The target is the DUF2917 domain-containing protein from Bdellovibrio.

Target sequence: MRKTDHFQLLKGEIYTQSKQDVGITCLTGNLWITQPGVGEDIVLSPGQYYWAEKSHGKLVLQALCDSSLQVSGCKAPGANYQMCTVISSRSGTA

Starting nanobody, numbered sequentially along the chain: EVQLVESGGGVVQPGGSLRLSCVASRIIVEDEIMAWYRQTPGNQRDWLATITEDGGTYYADSVKGRFTVSRDNAKNTVYLQMNSLRPEDTALYYCRDVRLDYWGQGTLVTVSS

Backbone model:
């Protein structure tokens, strides 16, 4: 089932988000994540999750190999999943 | 259903230029992450360039400085300007809406003398 919050990136491909907080879940492959306000780069393996706060600057995500990911508008622990699944990165979360 | 239609491919000499267009229907390209790819026979597709909803642009190393991705939101169209073309740029070029995983059918670019 194809949803607007689940997609693939080819090796080297860039995804960005600068307009809202988002959760990133790596489903397959490996994702390299940076934000200017975060002092360390983050590499996600399958099953790992990163909550990107808009206040830390533009999220830049690069696929280190062919990868897939899910993007969610809600922080994973304690989030209301029904409200989170309505918030798609397409137009307006993990 | 989303449709992406590429055009502008053709035959050019080395050093020449082409501009590819990708006209979208049933999505608003301004709100999407749009990207260009190419594929040669017997090989996997290669990512080339991405334009994000905030207007940011990103390029594969193989095309930096020669290719430019842009969009015209009023025409709901994404462009790939290709300059200083080389024989190794010969390929089928695809436009994609990255998050929705919709692909166009491709437009052929041939660079030969």
């Amino acid at each position: 089932m194809r949803k607007t919050d689940h997609f693939q990136l080819l090796k080297g491909e860039i995804y960005t988000q600068s307009k809202q907080d988002v959760g990133i879940t790596c489903l397959t492959g490996n994702l390299w994540i940076t934000q200017p306000g975060v002092g360390e780069d983050i590499v996600l393996s399958p099953g790992q999750y990163y909550w990107a706060e808009k206040s830390h600057g533009k999220l830049v995500l690069q696929a280190l190999c062919d990868s897939s990911l899910q993007v969610s508008g809600c922080k994973a622990p304690g989030a209301n999943y029904q409200m989170c699944t309505v918030i798609s990165s397409r137009s307006g979360t993990a | 259903e989303v449709q992406l239609v590429e055009s502008g491919g053709g035959v050019v000499q080395p050093g020449g230029s082409l501009r590819l267009s990708c006209v979208a229907s049933r999505i608003i390209v301004e709100d999407e992450i749009m990207a260009w790819y190419r594929q040669t026979p017997g090989n996997q597709r290669d990512w080339l360039a991405t334009i994000t909803e905030d207007g940011g642009t990103y390029y594969a190393d193989s095309v930096k400085g020669r290719f430019t991705v842009s969009r015209d939101n009023a025409k709901n169209t994404v462009y790939l300007q290709m300059n200083s073309l080389r024989p190794e740029d010969t390929a089928l070029y695809y436009c994609r809406d990255v998050r929705l995983d919709y692909w166009g059918q491709g437009t052929l670019v041939t660079v030969s003398s």

Every structure and binding outcome here is a computed prediction, and nothing was measured.

E53Y, in the nanobody's CDR2, was predicted to be strongly deleterious. The glutamate had only grazed target T16, Q17 and K19, yet with tyrosine the complex could not be modelled with confidence. Such light contacts do not explain so large a loss.

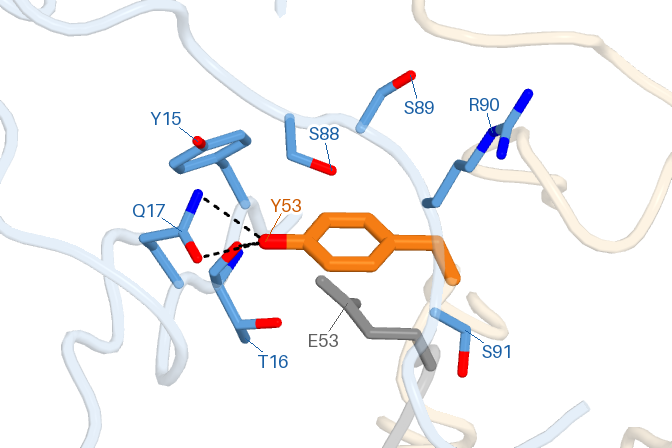
E53Y near target Y15, T16, Q17 and R90, with the old side chain gray, the new one orange and target residues blue. Only one of the repeated predictions is pictured each time, with dashes for its possible hydrogen bonds; some don't hold up in repeat predictions, and the text doesn't count them.

D54S, next door in CDR2, sharply decreased predicted affinity. The aspartate had formed a salt bridge with target K58, and the serine mutant had no reliable binding pose. Serine can hydrogen bond but carries no charge, so it probably could not replace that attraction.

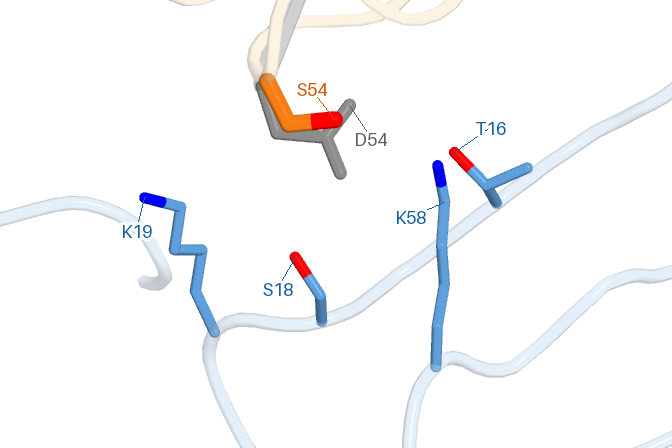
D54S with target T16, S18, K19 and K58.

The double mutant G56S/R96M was predicted to be neutral, though it bound in a different pose. In CDR2, G56 had brushed target K58, while the serine brushed target H6. In CDR3, R96 had made a salt bridge with target E13 and a hydrogen bond to the backbone of Q8, whereas methionine found no stable partner. With the pose changed, the tie says little about either position, and the parent sequence was kept.

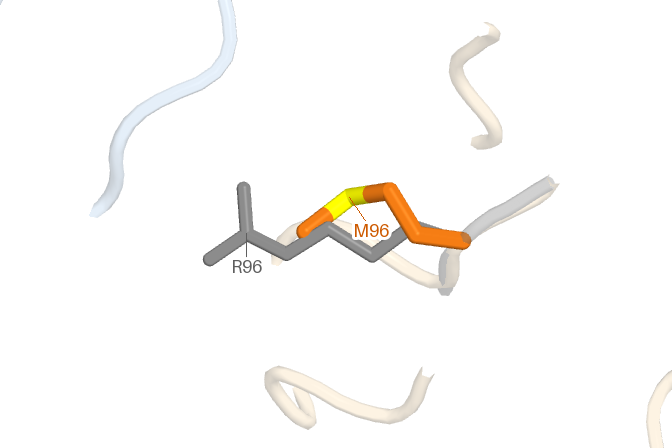
R96M, with the old binder laid onto the new pose and no target residue close enough to draw.

D54Q was expected to hurt badly. Like serine, glutamine removed the charge that had paired with target K58, and no convincing pose emerged. A short and a longer polar replacement had now fared alike, which pointed to the negative charge as the useful feature.

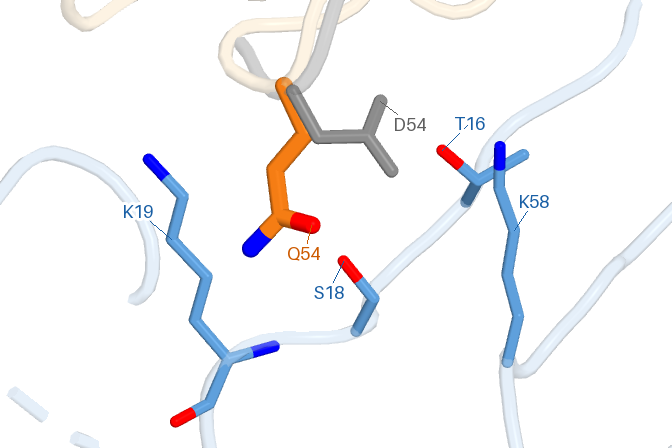
D54Q laid onto the earlier design's pose, with target T16, S18, K19 and K58.

G56E produced a large increase in predicted affinity. Glycine had hardly touched target K58, but glutamate had the reach and charge to form a salt bridge, giving that lysine a second acidic partner alongside the nanobody's D54. Framework residue R45 also came to rest against target L10. This mutant became the parent sequence.

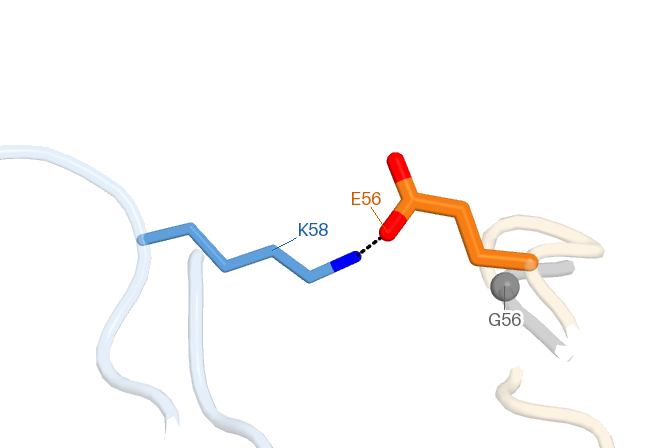
G56E with target K58.

Y58Q, at the nanobody's own position 58 in CDR2, was predicted to be highly deleterious. Glutamine still lay against target I14 and T16, as tyrosine had, but the pose shifted. The nanobody's D54 lost its salt bridge to target K58, and R45 left target L10. New contacts, from D54 to target K19 and from E56 to target T16 and S18, did not compensate. The broad aromatic ring probably seats CDR2 on this strand better than a flexible amide can.

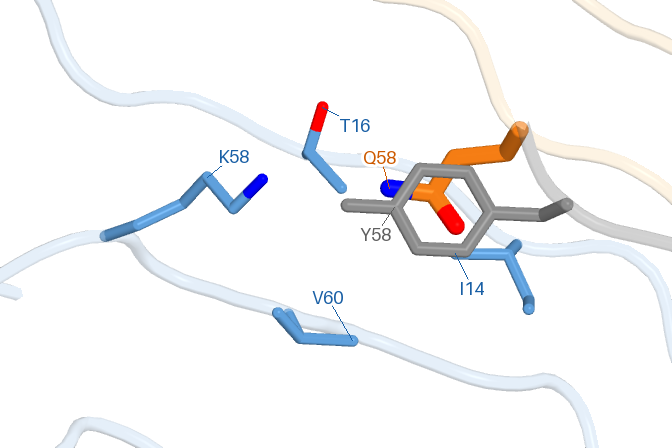
Y58Q with target I14, T16, K58 and V60.

E53Y, retried on the parent sequence carrying G56E, again lowered predicted affinity steeply. The glutamate had made only glancing contact with target K19, and the tyrosine mutant could not be placed confidently. Losing a negative charge near a lysine may have contributed, but the contacts gave no firm answer.

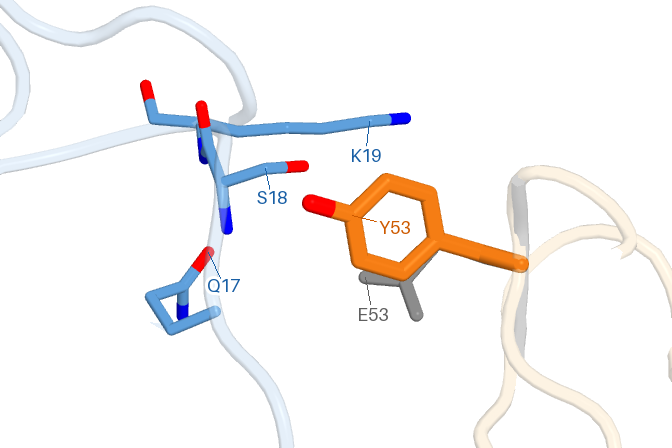
E53Y laid onto the earlier design's pose, with target Q17, S18 and K19.

In CDR3, R99N was expected to hurt. Arginine had rested against target Y15, while the shorter asparagine merely skimmed R2, T4 and Y15. A longer side chain seemed necessary to cover the tyrosine ring.

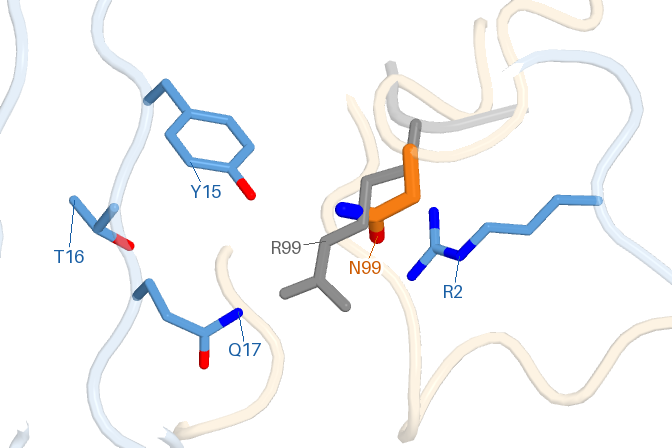
R99N with target R2, Y15, T16 and Q17.

Predicted affinity fell heavily with E56I. The nanobody gave up the salt bridge from E56 to target K58, and no dependable pose remained. Isoleucine offers bulk but nothing to pair with a lysine's charge, supporting the idea that G56E had helped through its acidic group.

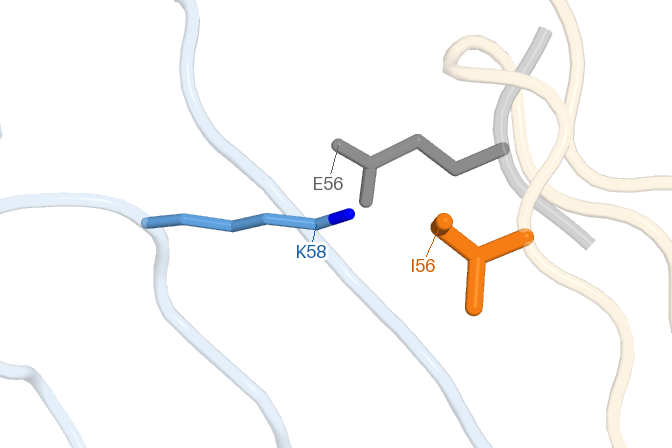
E56I with target K58.

E53I was predicted to be very deleterious. A branched hydrophobic residue replaced the glutamate at the edge of target K19, and the modelled pose became uncertain. As with tyrosine, the effect far exceeded what the faint original contact would suggest.

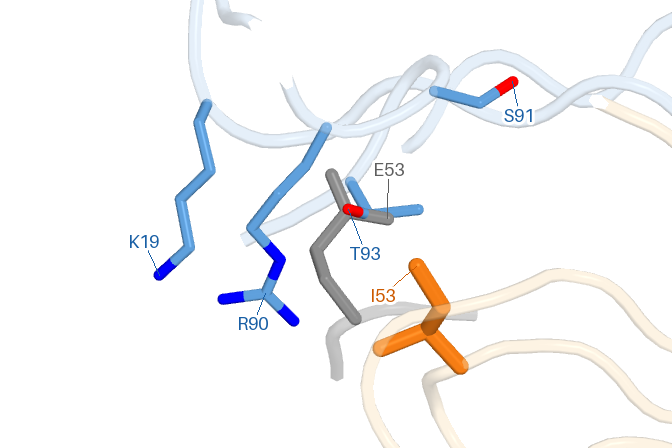
E53I with target K19, R90, S91 and T93.

The CDR3 pair V98I/R99E decreased predicted affinity. Isoleucine sat against target F7, just as valine had. At position 99, where arginine had contacted target Y15, glutamate packed against F7, Y15 and R90, hydrogen bonded to Y15 and formed a salt bridge with R90. The nanobody's R45 lost touch with target L10. Despite the new interactions the mutant fared worse, and this comparison alone could not say which mutation was responsible.

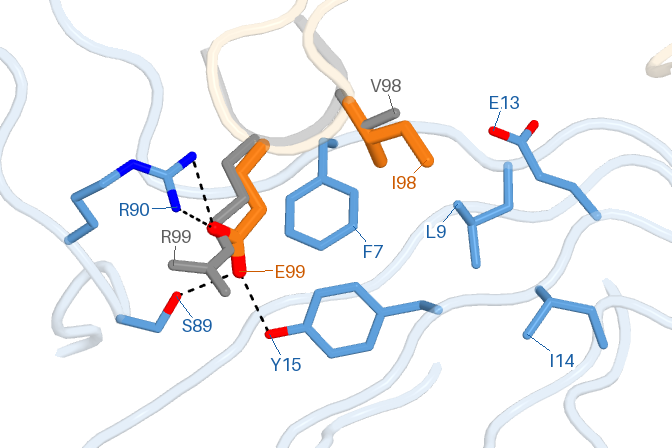
V98I/R99E with target F7, L9, E13, Y15 and R90.

R99E by itself was predicted to be beneficial. Glutamate retained arginine's contact with target Y15, added a hydrogen bond to it and packed against F7, apparently combining enough length with a suitable polar tip. The R45 contact with target L10 disappeared here too, so it was evidently dispensable. That left V98I as the likely problem in the double mutant, perhaps because the space beside target F7 suits the smaller valine. R99E joined G56E in the parent sequence.

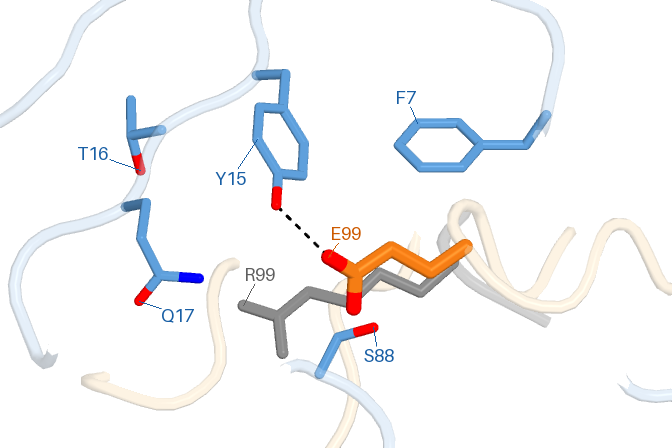
R99E with target F7, Y15, T16 and Q17.

I33V/T52I left predicted affinity about the same. In CDR1, shortening I33 to valine gave up packing against target Y15 for a slight touch on R90. In CDR2, position 52 stayed at the fringe of target T16 with either side chain. The nanobody's R45 regained target L10, while D54 lost a hydrogen bond it had been making to target S18. These changes may have offset one another, and neither mutation was kept.

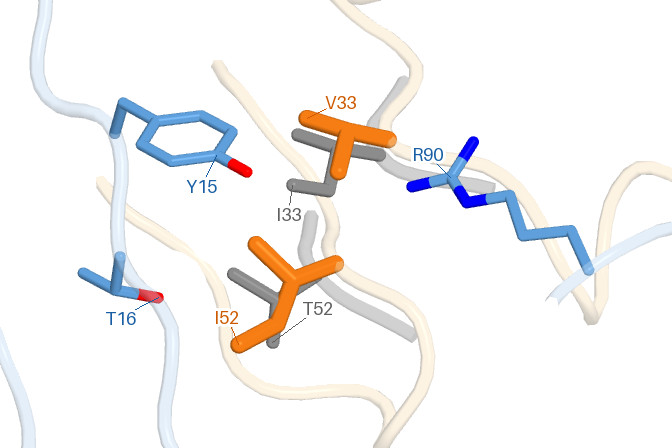
I33V/T52I with target Y15, T16 and R90.

E53Y, now on the G56E/R99E parent sequence, was predicted to be neutral. Where glutamate had grazed target Q17 and K19, tyrosine hydrogen bonded to Q17, to S18 and to the backbone of S18 and K19, and also packed against K19. The neighboring D54 lost its hydrogen bond to target S18. The improved parent may have held its pose well enough to accommodate the ring, showing how much a mutation's effect can depend on its background. The extra bonds brought no net gain, so glutamate stayed.

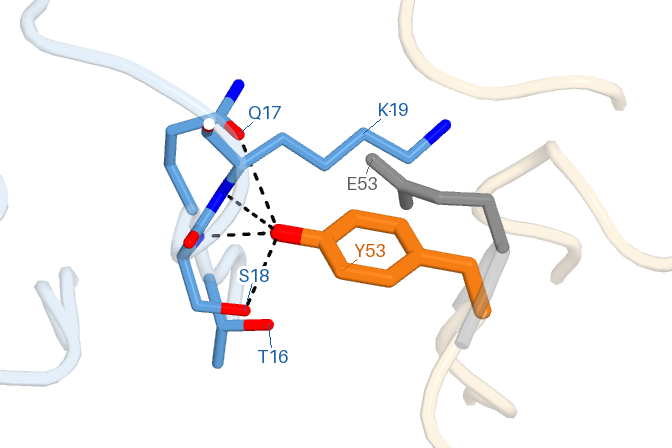
E53Y with target T16, Q17, S18 and K19.

E53S/Y58N was expected to hurt severely. It removed the light contacts of E53 with target Q17 and K19, along with the tyrosine's packing on target I14 and T16 and its hydrogen bond to target K58. No trustworthy pose was found. The result fitted the earlier cost of swapping that ring for an amide, although either mutation could have contributed.

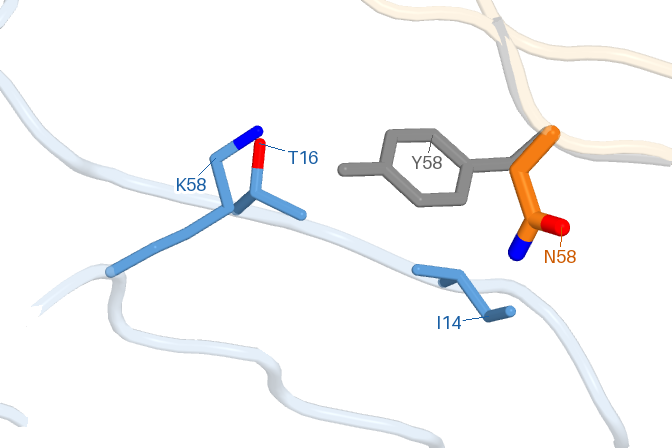
Y58N laid onto the earlier design's pose, with target I14, T16 and K58.

I33W, in CDR1, was predicted to be deleterious. Tryptophan kept isoleucine's contact with target Y15 and extended it to T16, so the loss was not a matter of missing contacts. Its large double ring may simply have fitted awkwardly against the strand.

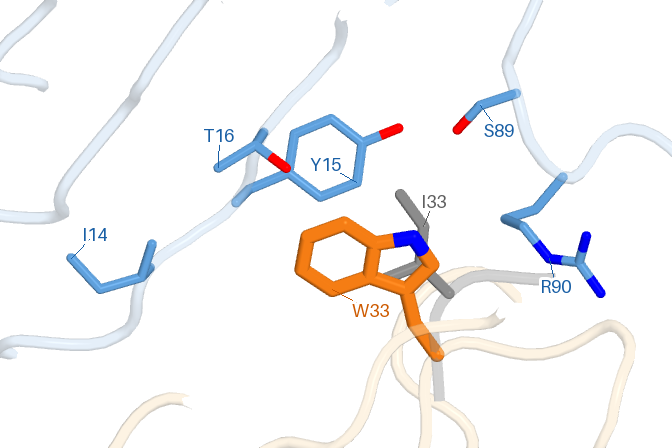
I33W with target I14, Y15, T16 and R90.

D31M made no real difference to predicted affinity. This CDR1 aspartate had been at the margin of target R90, and methionine made no lasting contact. The pose shifted, with the nanobody's E53 gaining a salt bridge to target K19 and D54 losing its hydrogen bond to target S18. Position 31 appeared peripheral, and the parent sequence stood.

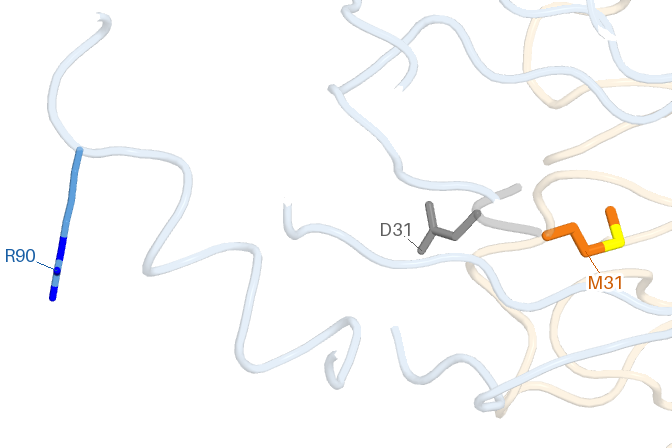
D31M with target R90.

Predicted affinity increased with I28T/I33F, both in CDR1. Position 28 had no consistent target contact before or after, while phenylalanine widened the packing at position 33 from target Y15 to both Y15 and T16. The nanobody's E53 gained a salt bridge with target K19, and its Y58 lost the hydrogen bond to target K58. A single ring may fit where tryptophan's two did not, but neither mutation was tested alone, so the credit belongs to the pair. Both entered the parent sequence.

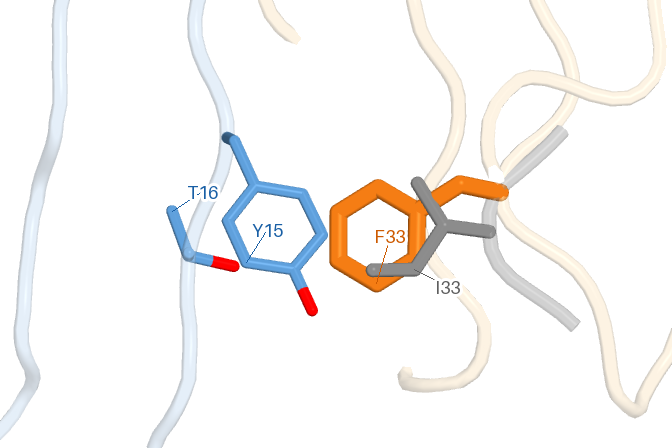
I33F with target Y15 and T16.

L100M, in CDR3, was predicted to be neutral. Leucine had packed against target M1 and R2, whereas methionine only brushed M1, R2 and K3. The target's N-terminal loop seemed tolerant of either hydrophobic side chain, and leucine was retained.

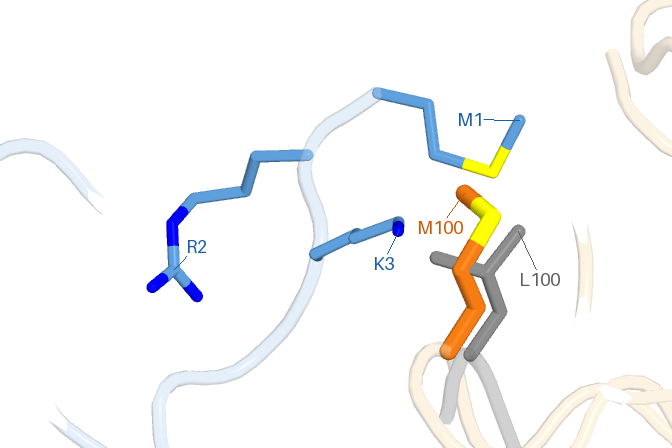
L100M with target M1, R2 and K3.

The best design overall was I28T/I33F/G56E/R99E, with a confidently modelled interface and a predicted affinity far above that of the starting nanobody.

Final sequence: EVQLVESGGGVVQPGGSLRLSCVASRITVEDEFMAWYRQTPGNQRDWLATITEDGETYYADSVKGRFTVSRDNAKNTVYLQMNSLRPEDTALYYCRDVELDYWGQGTLVTVSS

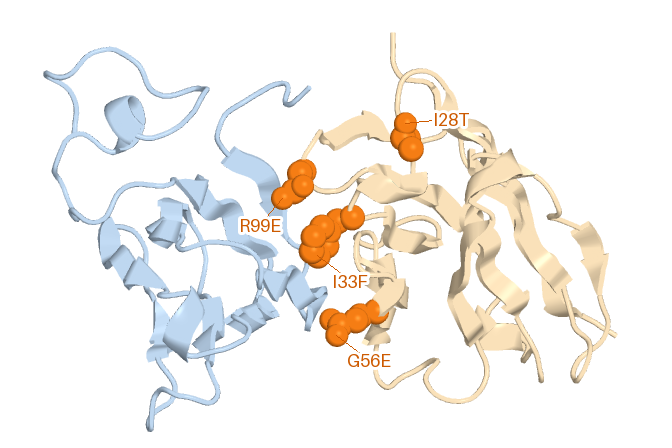
The whole final complex, with the target pale blue, the nanobody pale orange and side chains that differ from the start as orange spheres.

For this target, the predictions favor an acidic CDR2 facing two lysines. In the final model, the nanobody's E56 paired with target K58, while E53 and D54 paired with target K19. Uncharged replacements at 54 were very costly, as was isoleucine at 56. Glutamate was the safest choice at 53, where tyrosine was tolerated in only one background.

Along the target's strands, the predictions favor aromatic side chains of suitable size: the nanobody's Y58 over target I14 and T16, and F33, introduced together with T28, over target Y15 and T16. In CDR3 they favor valine at 98 against target F7 and glutamate at 99 to pack against and hydrogen bond to target Y15, with leucine or methionine acceptable at 100. The interface also drew on framework Y37 and W47 across target L10 and G12 to I14, on R96 at target Q8 and E13, and on Y102 at target K3, though none of these was mutated alone.

The models argue against amides at nanobody position 58, tryptophan at 33, isoleucine at 53 or 98 and asparagine at 99. Additional contacts did not reliably raise predicted affinity, and the clearest gain came from placing a negative charge within reach of target K58.